Mutating an antibody Fv against a Pseudomonas carrier domain

The surface covered by this antibody was a largely helical face of a carrier domain-containing protein from an unclassified Pseudomonas, along with an adjoining loop. It mixed hydrophobic side chains with small polar and acidic ones. The structures and all effects on binding described here came from computer prediction, not from bench experiments.

Target sequence: MEAKVVGLIEEAMEADEGTLTVDQALDWDSIALVTFMAMADEHLNKTLSASRLNKCVTVRDVITLVSE

Starting Fv: VH: EVQLQQSGAELVRPGASVKLSCTASGFTITDYAIHWVKQRPEQGLEWIGRILPKRNNIRYAPKFQDKATITADTSSNTAYLQLSSLTSEDTAVYYCTRSPITNYFLLDYWGQGTTLTVSS VL: DIQMTQTTSSLSASLGDRVTISCRASQDLLKLLNWYQQKPDGTVKLLIYYTNKLQSGVPSRFSGSGSGTDYSLTISNLEQEDIATYFCQQGYEAPPTFGGGTKVEIK

In silico complex, binder last:
């Protein structure tokens, strides 16, 4: 789950595979945010709140949100 | 050329069901999301729901959860909207539209609309 | 649900005029705001996405701007074919919601 979520974050941000760490600050724009929401719905069958996702500061925060 | 061709106008009685169709050309529906939108003059545009045909993943707006059924037939490249227990409130124009699978809320191409009239 | 408001329901303008249509959201959209054109025959087309990006095939006289809760669509040189109703739509959170529309007429 954790590694899969990190991979989706990397893909949505167009970041190189394997470069994000869980404590890293999440430096993404709103297009990356919406892209990640679509990927979570498609690949994880998880409907995320955009406003809650926008409050995430680190990669770990996103992992926690997806795991709820 | 991307096109969404919708079925023709419907005149139906209250209490009946109707199934509207939306056939894609110029793209394969399994590569996109297909959405349905309702329009009434006084109520504006309302999103009904969408399907991801590739995995048959379907989402509805809460107010349409018990009214609408969205399906797709990938072999005919067609999406469907079925409306049940019809009332006068269902009289509207219904659009199908598509979005990229990476941005579900970007409705980039629209069908021509299907007029549904529910009349006694 | 995010409420989208277009306070001007209709406007009349002359050919060649600069027309600006406003759209307000009940919360910050992070620029995830789209504009659609509905012709009198019911045909709907995407004009602008992500606040200011022009869809392929859309004339450059259309432009968009805004941030936060306040957005606008501008037609720099109104033409006869621009007679239509214009809808804003938020693409931030489900369900996607639309403004009530602004009908543009030639006087």

HC and LC denote the antibody's heavy and light chains, numbered sequentially along each chain. At the start, HC Arg50 and Arg59 formed salt bridges with target Asp41, while the LC loops lay over target Ser30, Ile31, Val34 and Ser49 to Asn54. Each candidate was made from the parent sequence, meaning the best design up to that point, and compared with it.

1. One would expect the LC Y92K variant to bind about as tightly as the parent sequence. In CDR-L3, Tyr92 had packed against target Ala50 and Ser51 and hydrogen-bonded to the Ala50 backbone. Lysine still rested on Ala50 and made a hydrogen bond to Ser51 instead. Its long aliphatic stem probably stood in for the ring, making this an even trade. Tyrosine stayed.

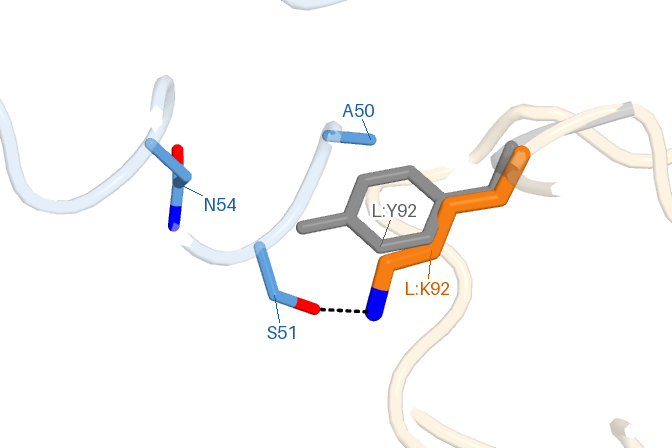
LC Y92K beside target Ala50, Ser51 and Asn54, with the old side chain in gray, the new one in orange and target residues in blue. The close-ups each come from a single predicted structure, whose polar contacts are dashed; the text follows the consensus of the predictions, so the two can differ.

2. HC T102K with HC Y104F was predicted to be beneficial for binding. Both sit in CDR-H3. Thr102 had only grazed target Val34, Thr35 and Ala38, whereas lysine reached target Glu11 for a salt bridge and lay against Thr35. Phe104 gave up the tyrosine's hydrogen bond to the target Ala38 backbone but still packed on Ala38 and Asp41. The new charge pair was a plausible source of the gain, although this candidate could not separate the mutations. Both were carried forward.

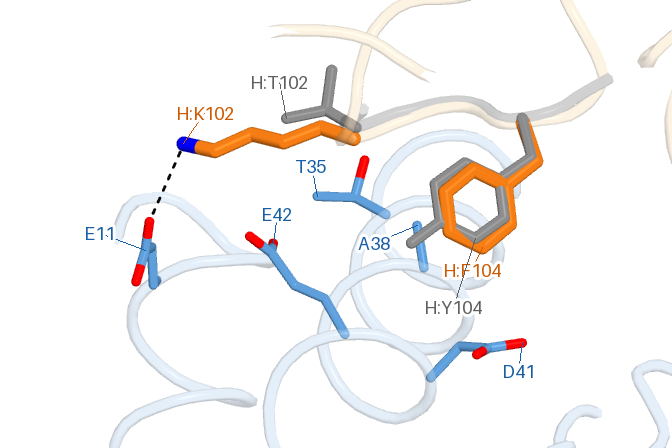
HC T102K and Y104F with target Glu11, Thr35, Ala38, Asp41 and Glu42.

3. With the parent sequence as the baseline, HC I101F plus LC G91R lowered predicted affinity sharply. HC Ile101 had been in light contact with target Ala38 and Glu42, and LC Gly91 with target Val34. The variant could not be placed reliably on the target, so there were no new contacts to interpret. Added bulk in these CDR3 loops may have been hard to accommodate, but either mutation could have been responsible. Neither was kept.

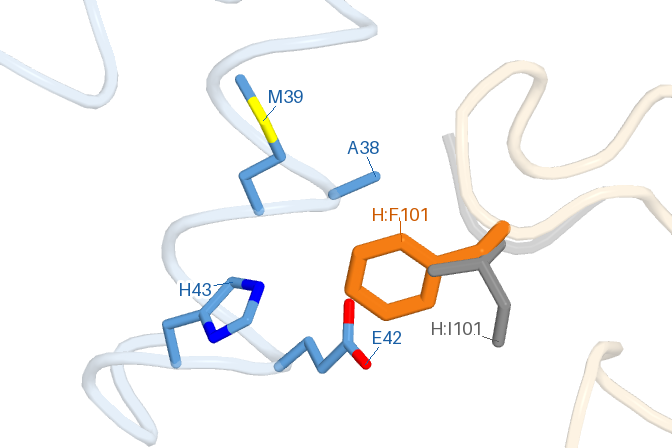
HC I101F, with the variant laid onto the earlier design's pose, near target Ala38, Met39, Glu42 and His43.

4. Against the parent sequence, HC N57H likely won on binding. Asn57 in CDR-H2 had hydrogen-bonded to target Asp41, including its backbone. Histidine preserved the backbone bond and added packing against target Glu42 and Asn45, while nearby HC Lys54 gained a salt bridge with Glu42. The imidazole ring apparently suited this spot because it offered a flat packing surface along with a polar group. This became the parent sequence.

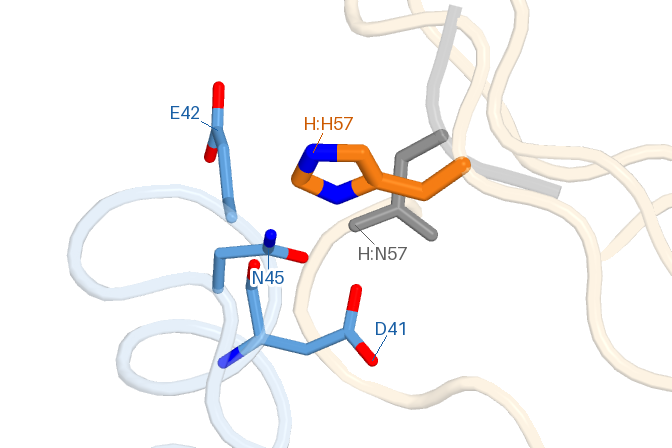
HC N57H next to target Asp41, Glu42 and Asn45.

5. For LC L30P, the prediction was a much looser binder. Leu30 in CDR-L1 had packed against target Ser30 and bonded to it through its own backbone. With proline, no trustworthy binding mode emerged. Proline lacks an amide hydrogen and restricts backbone geometry, so it may have broken that bond or distorted the loop. Leucine was retained.

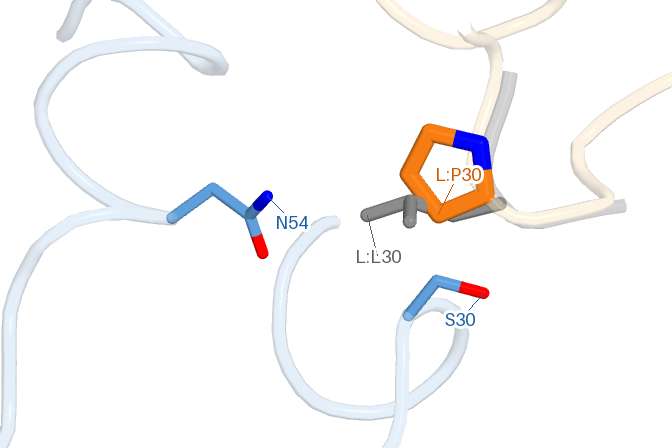
LC L30P near target Ser30 and Asn54.

6. The next mutation was HC K102T, and the computed outcome was a large decline in binding. The restored threonine packed on target Thr35 and bonded to it through the backbone, but the salt bridge to target Glu11 was gone. CDR-H2 also lost contacts with target Asp41 and Glu42. Since Phe104 remained, this reversion isolated the lysine's value and suggested that it had contributed to the gain in candidate 2. Lys102 stayed.

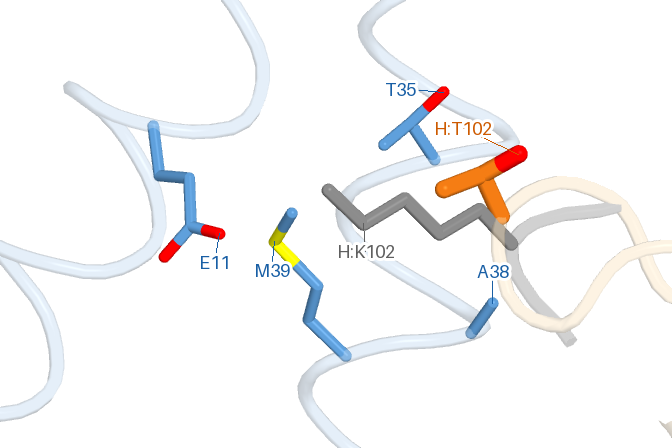
HC K102T with target Glu11, Thr35, Ala38 and Met39.

7. The LC Y50V variant would be expected to bind more weakly than the parent sequence. Tyr50 in CDR-L2 had hydrogen-bonded to target Ser30 and packed against Ile31. Valine, which is short and has no hydroxyl, made no lasting contact with the target and presumably could not span the gap. It was dropped.

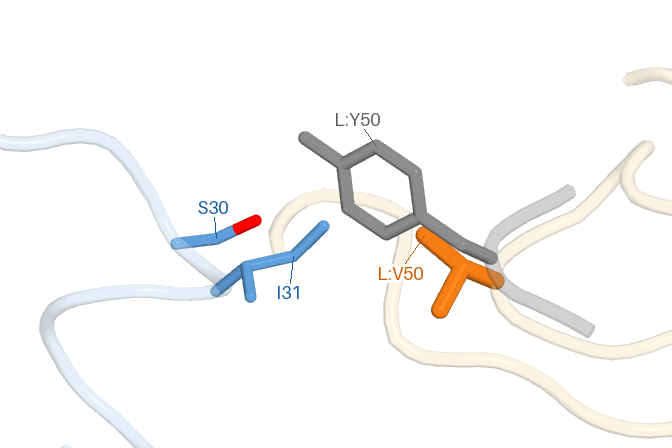
LC Y50V near target Ser30 and Ile31.

8. HC L52S together with HC R55A was likely beneficial for binding. In CDR-H2, Leu52 had packed against target Glu42, and Arg55 had both packed on it and formed a salt bridge. Afterward, Ser52 hydrogen-bonded to Glu42 and Ala55 only brushed it. The HC Lys54 salt bridge disappeared too, while HC Phe105 gained packing on target Met37. Smaller side chains may have let the loop settle better, with a hydroxyl satisfying the carboxylate, though the credit could not be divided. Both entered the parent sequence.

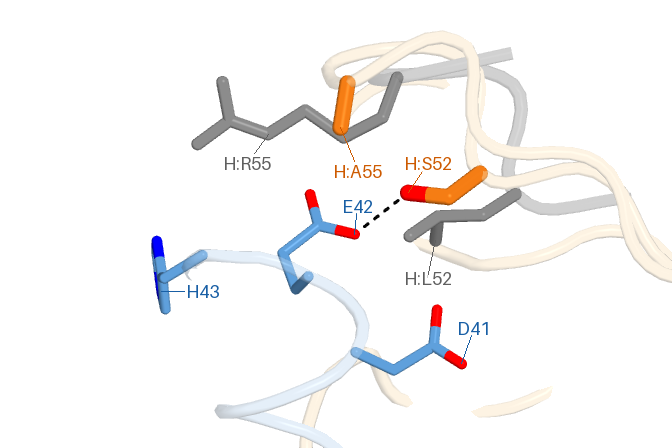
HC R55A and L52S around target Asp41, Glu42 and His43.

9. Taking the parent sequence as the baseline, LC Y50R greatly reduced modelled affinity. Arginine still packed against target Ile31 but did not reproduce the tyrosine's hydrogen bond to Ser30. Read alongside valine, this suggested that reach alone was insufficient and that the rigid ring with its hydroxyl mattered. The contacts did not explain why the loss was so large. Tyr50 stayed.

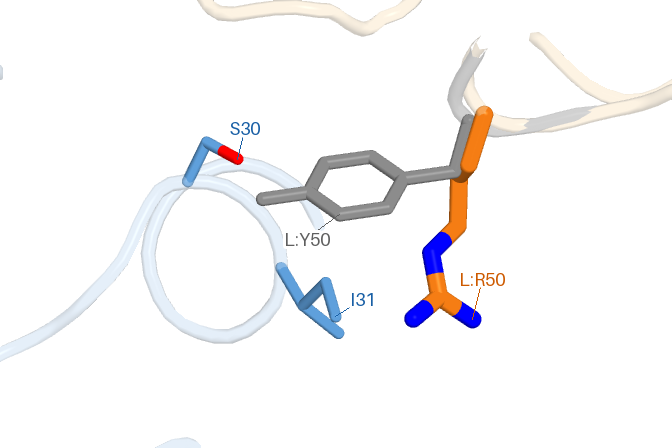
LC Y50R beside target Ser30 and Ile31.

10. HC N103T combined with LC Y92G likely lost on binding against the parent sequence. HC Asn103 had skimmed target Val34 and Ala38, and threonine skimmed only Ala38. LC Gly92 replaced the tyrosine's packing on target Ala50 with a hydrogen bond between backbones. Elsewhere, the LC contacts shifted, and LC Tyr50 lost its bond to target Ser30. Removing the ring may have unsettled this edge of the interface, but the HC mutation could also have contributed. Both were discarded.

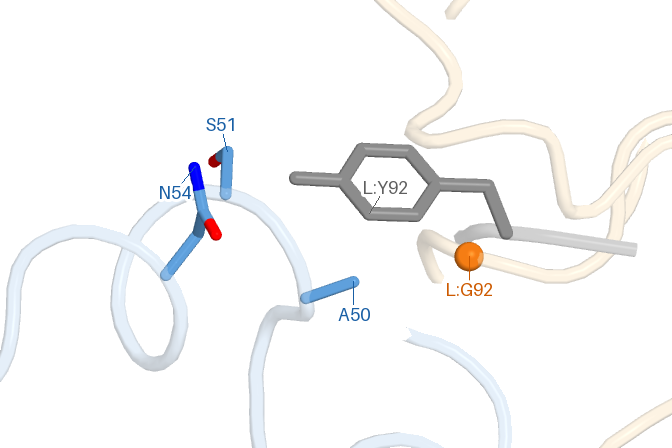
LC Y92G near target Ala50, Ser51 and Asn54.

11. LC Y92N came out as a probably looser binder than the parent sequence. Asparagine bonded backbone to backbone with target Ala50 and also hydrogen-bonded to Ser51, but it lost the packing on Ala50. Across the interface, HC His57 and Arg59 lost bonds to target Asp41 and Thr47, respectively. Because lysine had been tolerated earlier, the position seemed to favor a side chain long enough to lie on Ala50 over added hydrogen bonds. Tyr92 remained.

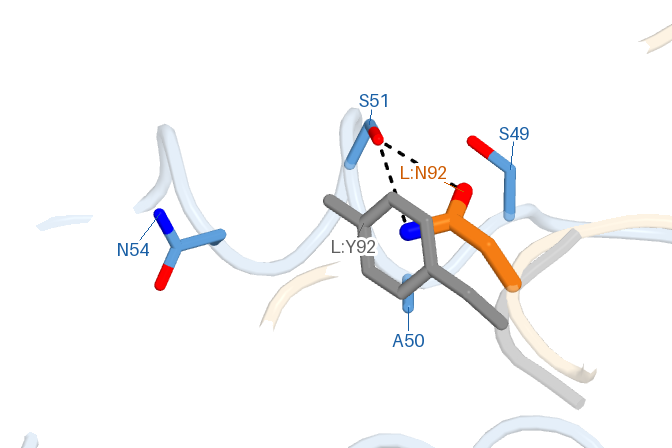
LC Y92N with target Ser49, Ala50, Ser51 and Asn54.

12. The mutation here was LC G91L, and the predicted result was a decline in binding. Like glycine, leucine made only marginal contact with target Val34. Meanwhile, HC Phe105 came off target Met37, LC Tyr50 lost its bond to target Ser30, and LC Glu93 lost its bond to the target Ala50 backbone. The added side chain probably displaced neighboring loops without supplying a useful contact itself. Glycine was kept.

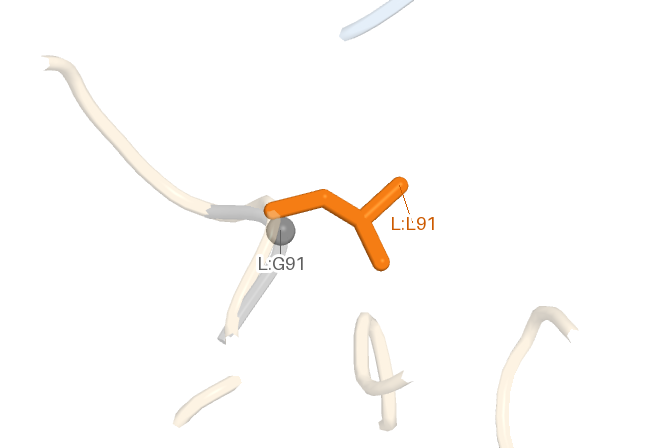
LC G91L, with no target residue close enough to be drawn.

13. One would expect LC L32I to leave binding about where the parent sequence had it. Leu32 in CDR-L1 had packed on target Ser30 and Val34, and isoleucine did the same while adding Ile31. That gain may have been offset by the loss of the LC Tyr50 bond to Ser30 and the HC Phe105 contact with target Met37. Either aliphatic isomer appeared to fit this patch, and the parent sequence was unchanged.

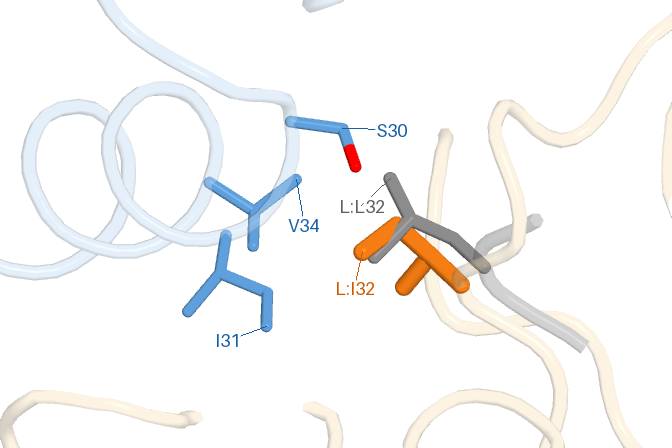
LC L32I against target Ser30, Ile31 and Val34.

14. HC I101A was likely detrimental to binding relative to the parent sequence. By now Ile101 packed against target Glu42, whereas alanine only grazed Ala38. The bond from HC Ser52 to Glu42 vanished as well, suggesting that isoleucine had helped hold the glutamate in position. Ile101 was retained.

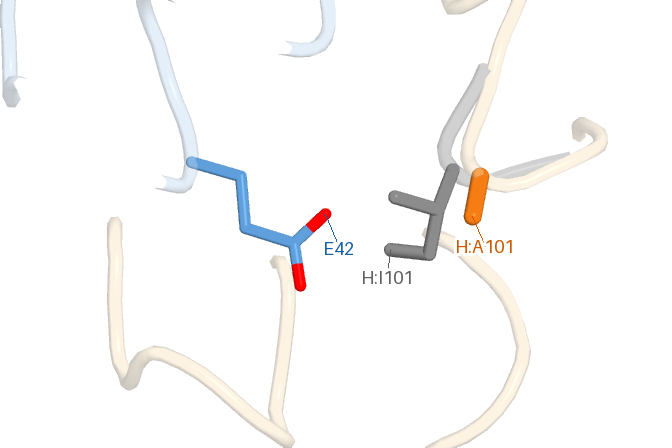
HC I101A near target Glu42.

15. Compared with the parent sequence, LC G91E lowered computed affinity by a wide margin. Glutamate had no more than glycine's faint contact with target Val34. HC Phe105 again left target Met37, and LC Glu93 lost its bond to the target Ser51 backbone. Crowding would fit the leucine and arginine candidates too, and an unpaired charge may have added a desolvation cost here. Gly91 stayed.

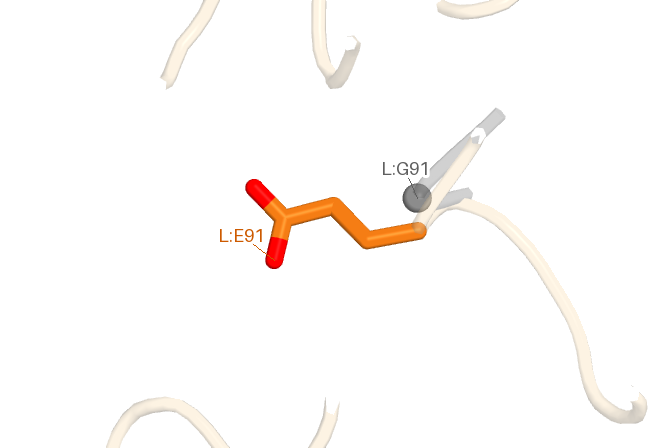
LC G91E, with no target residue near enough to appear.

16. Against the parent sequence, LC A94L was a likely winner on binding. Ala94 in CDR-L3 had made no consistent contact, but leucine reached target Met37, and HC Phe105 gained packing on target Val34. The longer hydrophobic side chain probably filled open space beside the methionine, extending the nonpolar cluster formed with HC Phe104 and Phe105. It was carried forward.

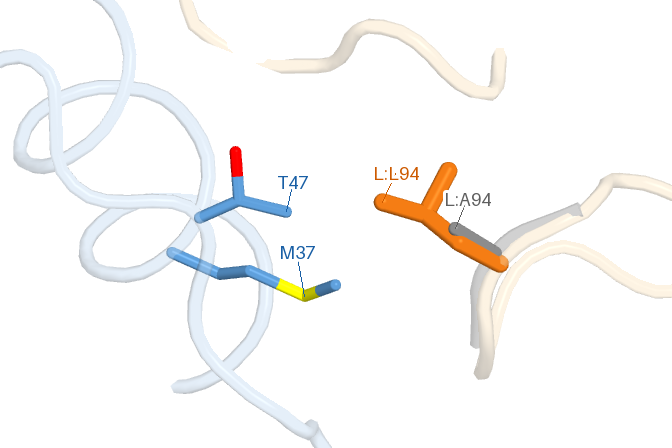
LC A94L with target Met37 and Thr47.

17. For HC F104L, the prediction was far looser binding than the parent sequence. Phe104 had covered target Met37, Ala38 and Asp41, and leucine held only the latter two. LC Leu94 also lost Met37, and HC Ser52 lost its bond to target Glu42. The broad aromatic ring seemed to support the surrounding contacts in a way that leucine could not. Phenylalanine stayed.

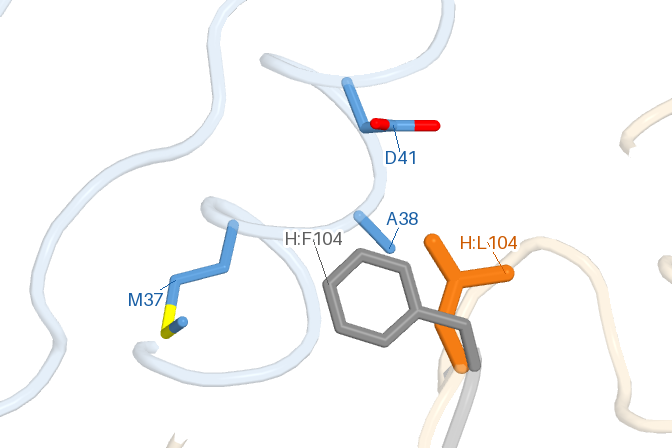
HC F104L beside target Met37, Ala38 and Asp41.

The best design overall was candidate 16, carrying HC L52S, R55A, N57H, T102K and Y104F plus LC A94L. It was predicted to bind far better than the starting Fv, with a confidently modelled interface.

Final Fv: VH: EVQLQQSGAELVRPGASVKLSCTASGFTITDYAIHWVKQRPEQGLEWIGRISPKANHIRYAPKFQDKATITADTSSNTAYLQLSSLTSEDTAVYYCTRSPIKNFFLLDYWGQGTTLTVSS VL: DIQMTQTTSSLSASLGDRVTISCRASQDLLKLLNWYQQKPDGTVKLLIYYTNKLQSGVPSRFSGSGSGTDYSLTISNLEQEDIATYFCQQGYELPPTFGGGTKVEIK

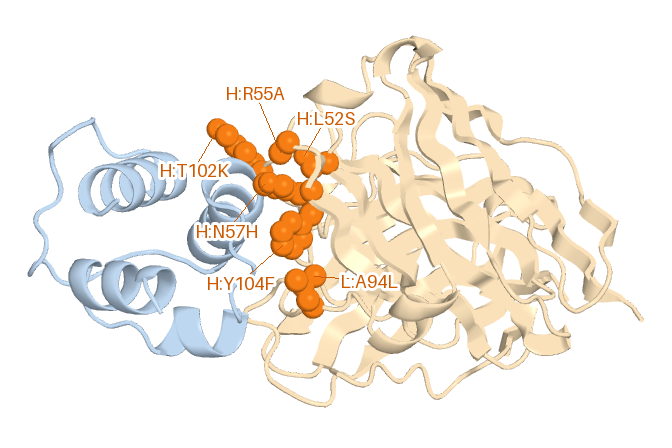
The whole final complex, with the target in pale blue, the binder in pale orange and side chains that differ from the start as orange spheres.

Taken together, the predictions favored a hydrophobic center over target Val34, Met37 and Ala38, built from an aromatic ring at HC 104, HC Phe105 and a leucine at LC 94. Around it, they favored lysine at HC 102 for target Glu11, and histidine at HC 57 and isoleucine at HC 101 beside target Glu42. That glutamate did well with the small HC Ser52 and Ala55 pair and did not need a salt bridge. HC Arg50 and Arg59 paired with target Asp41, and LC Glu93 bonded near target Ser49 and Ala50, although these antibody positions were never varied.

On the LC side, the predictions favored tyrosine at 50 for target Ser30 and Ile31, leucine or isoleucine at 32, and a long side chain at 92 to rest on target Ala50. They argued against proline at LC 30, replacing LC Gly91 with a bulky or charged residue, swapping out LC Tyr50, and shrinking HC 101, 102 or 104.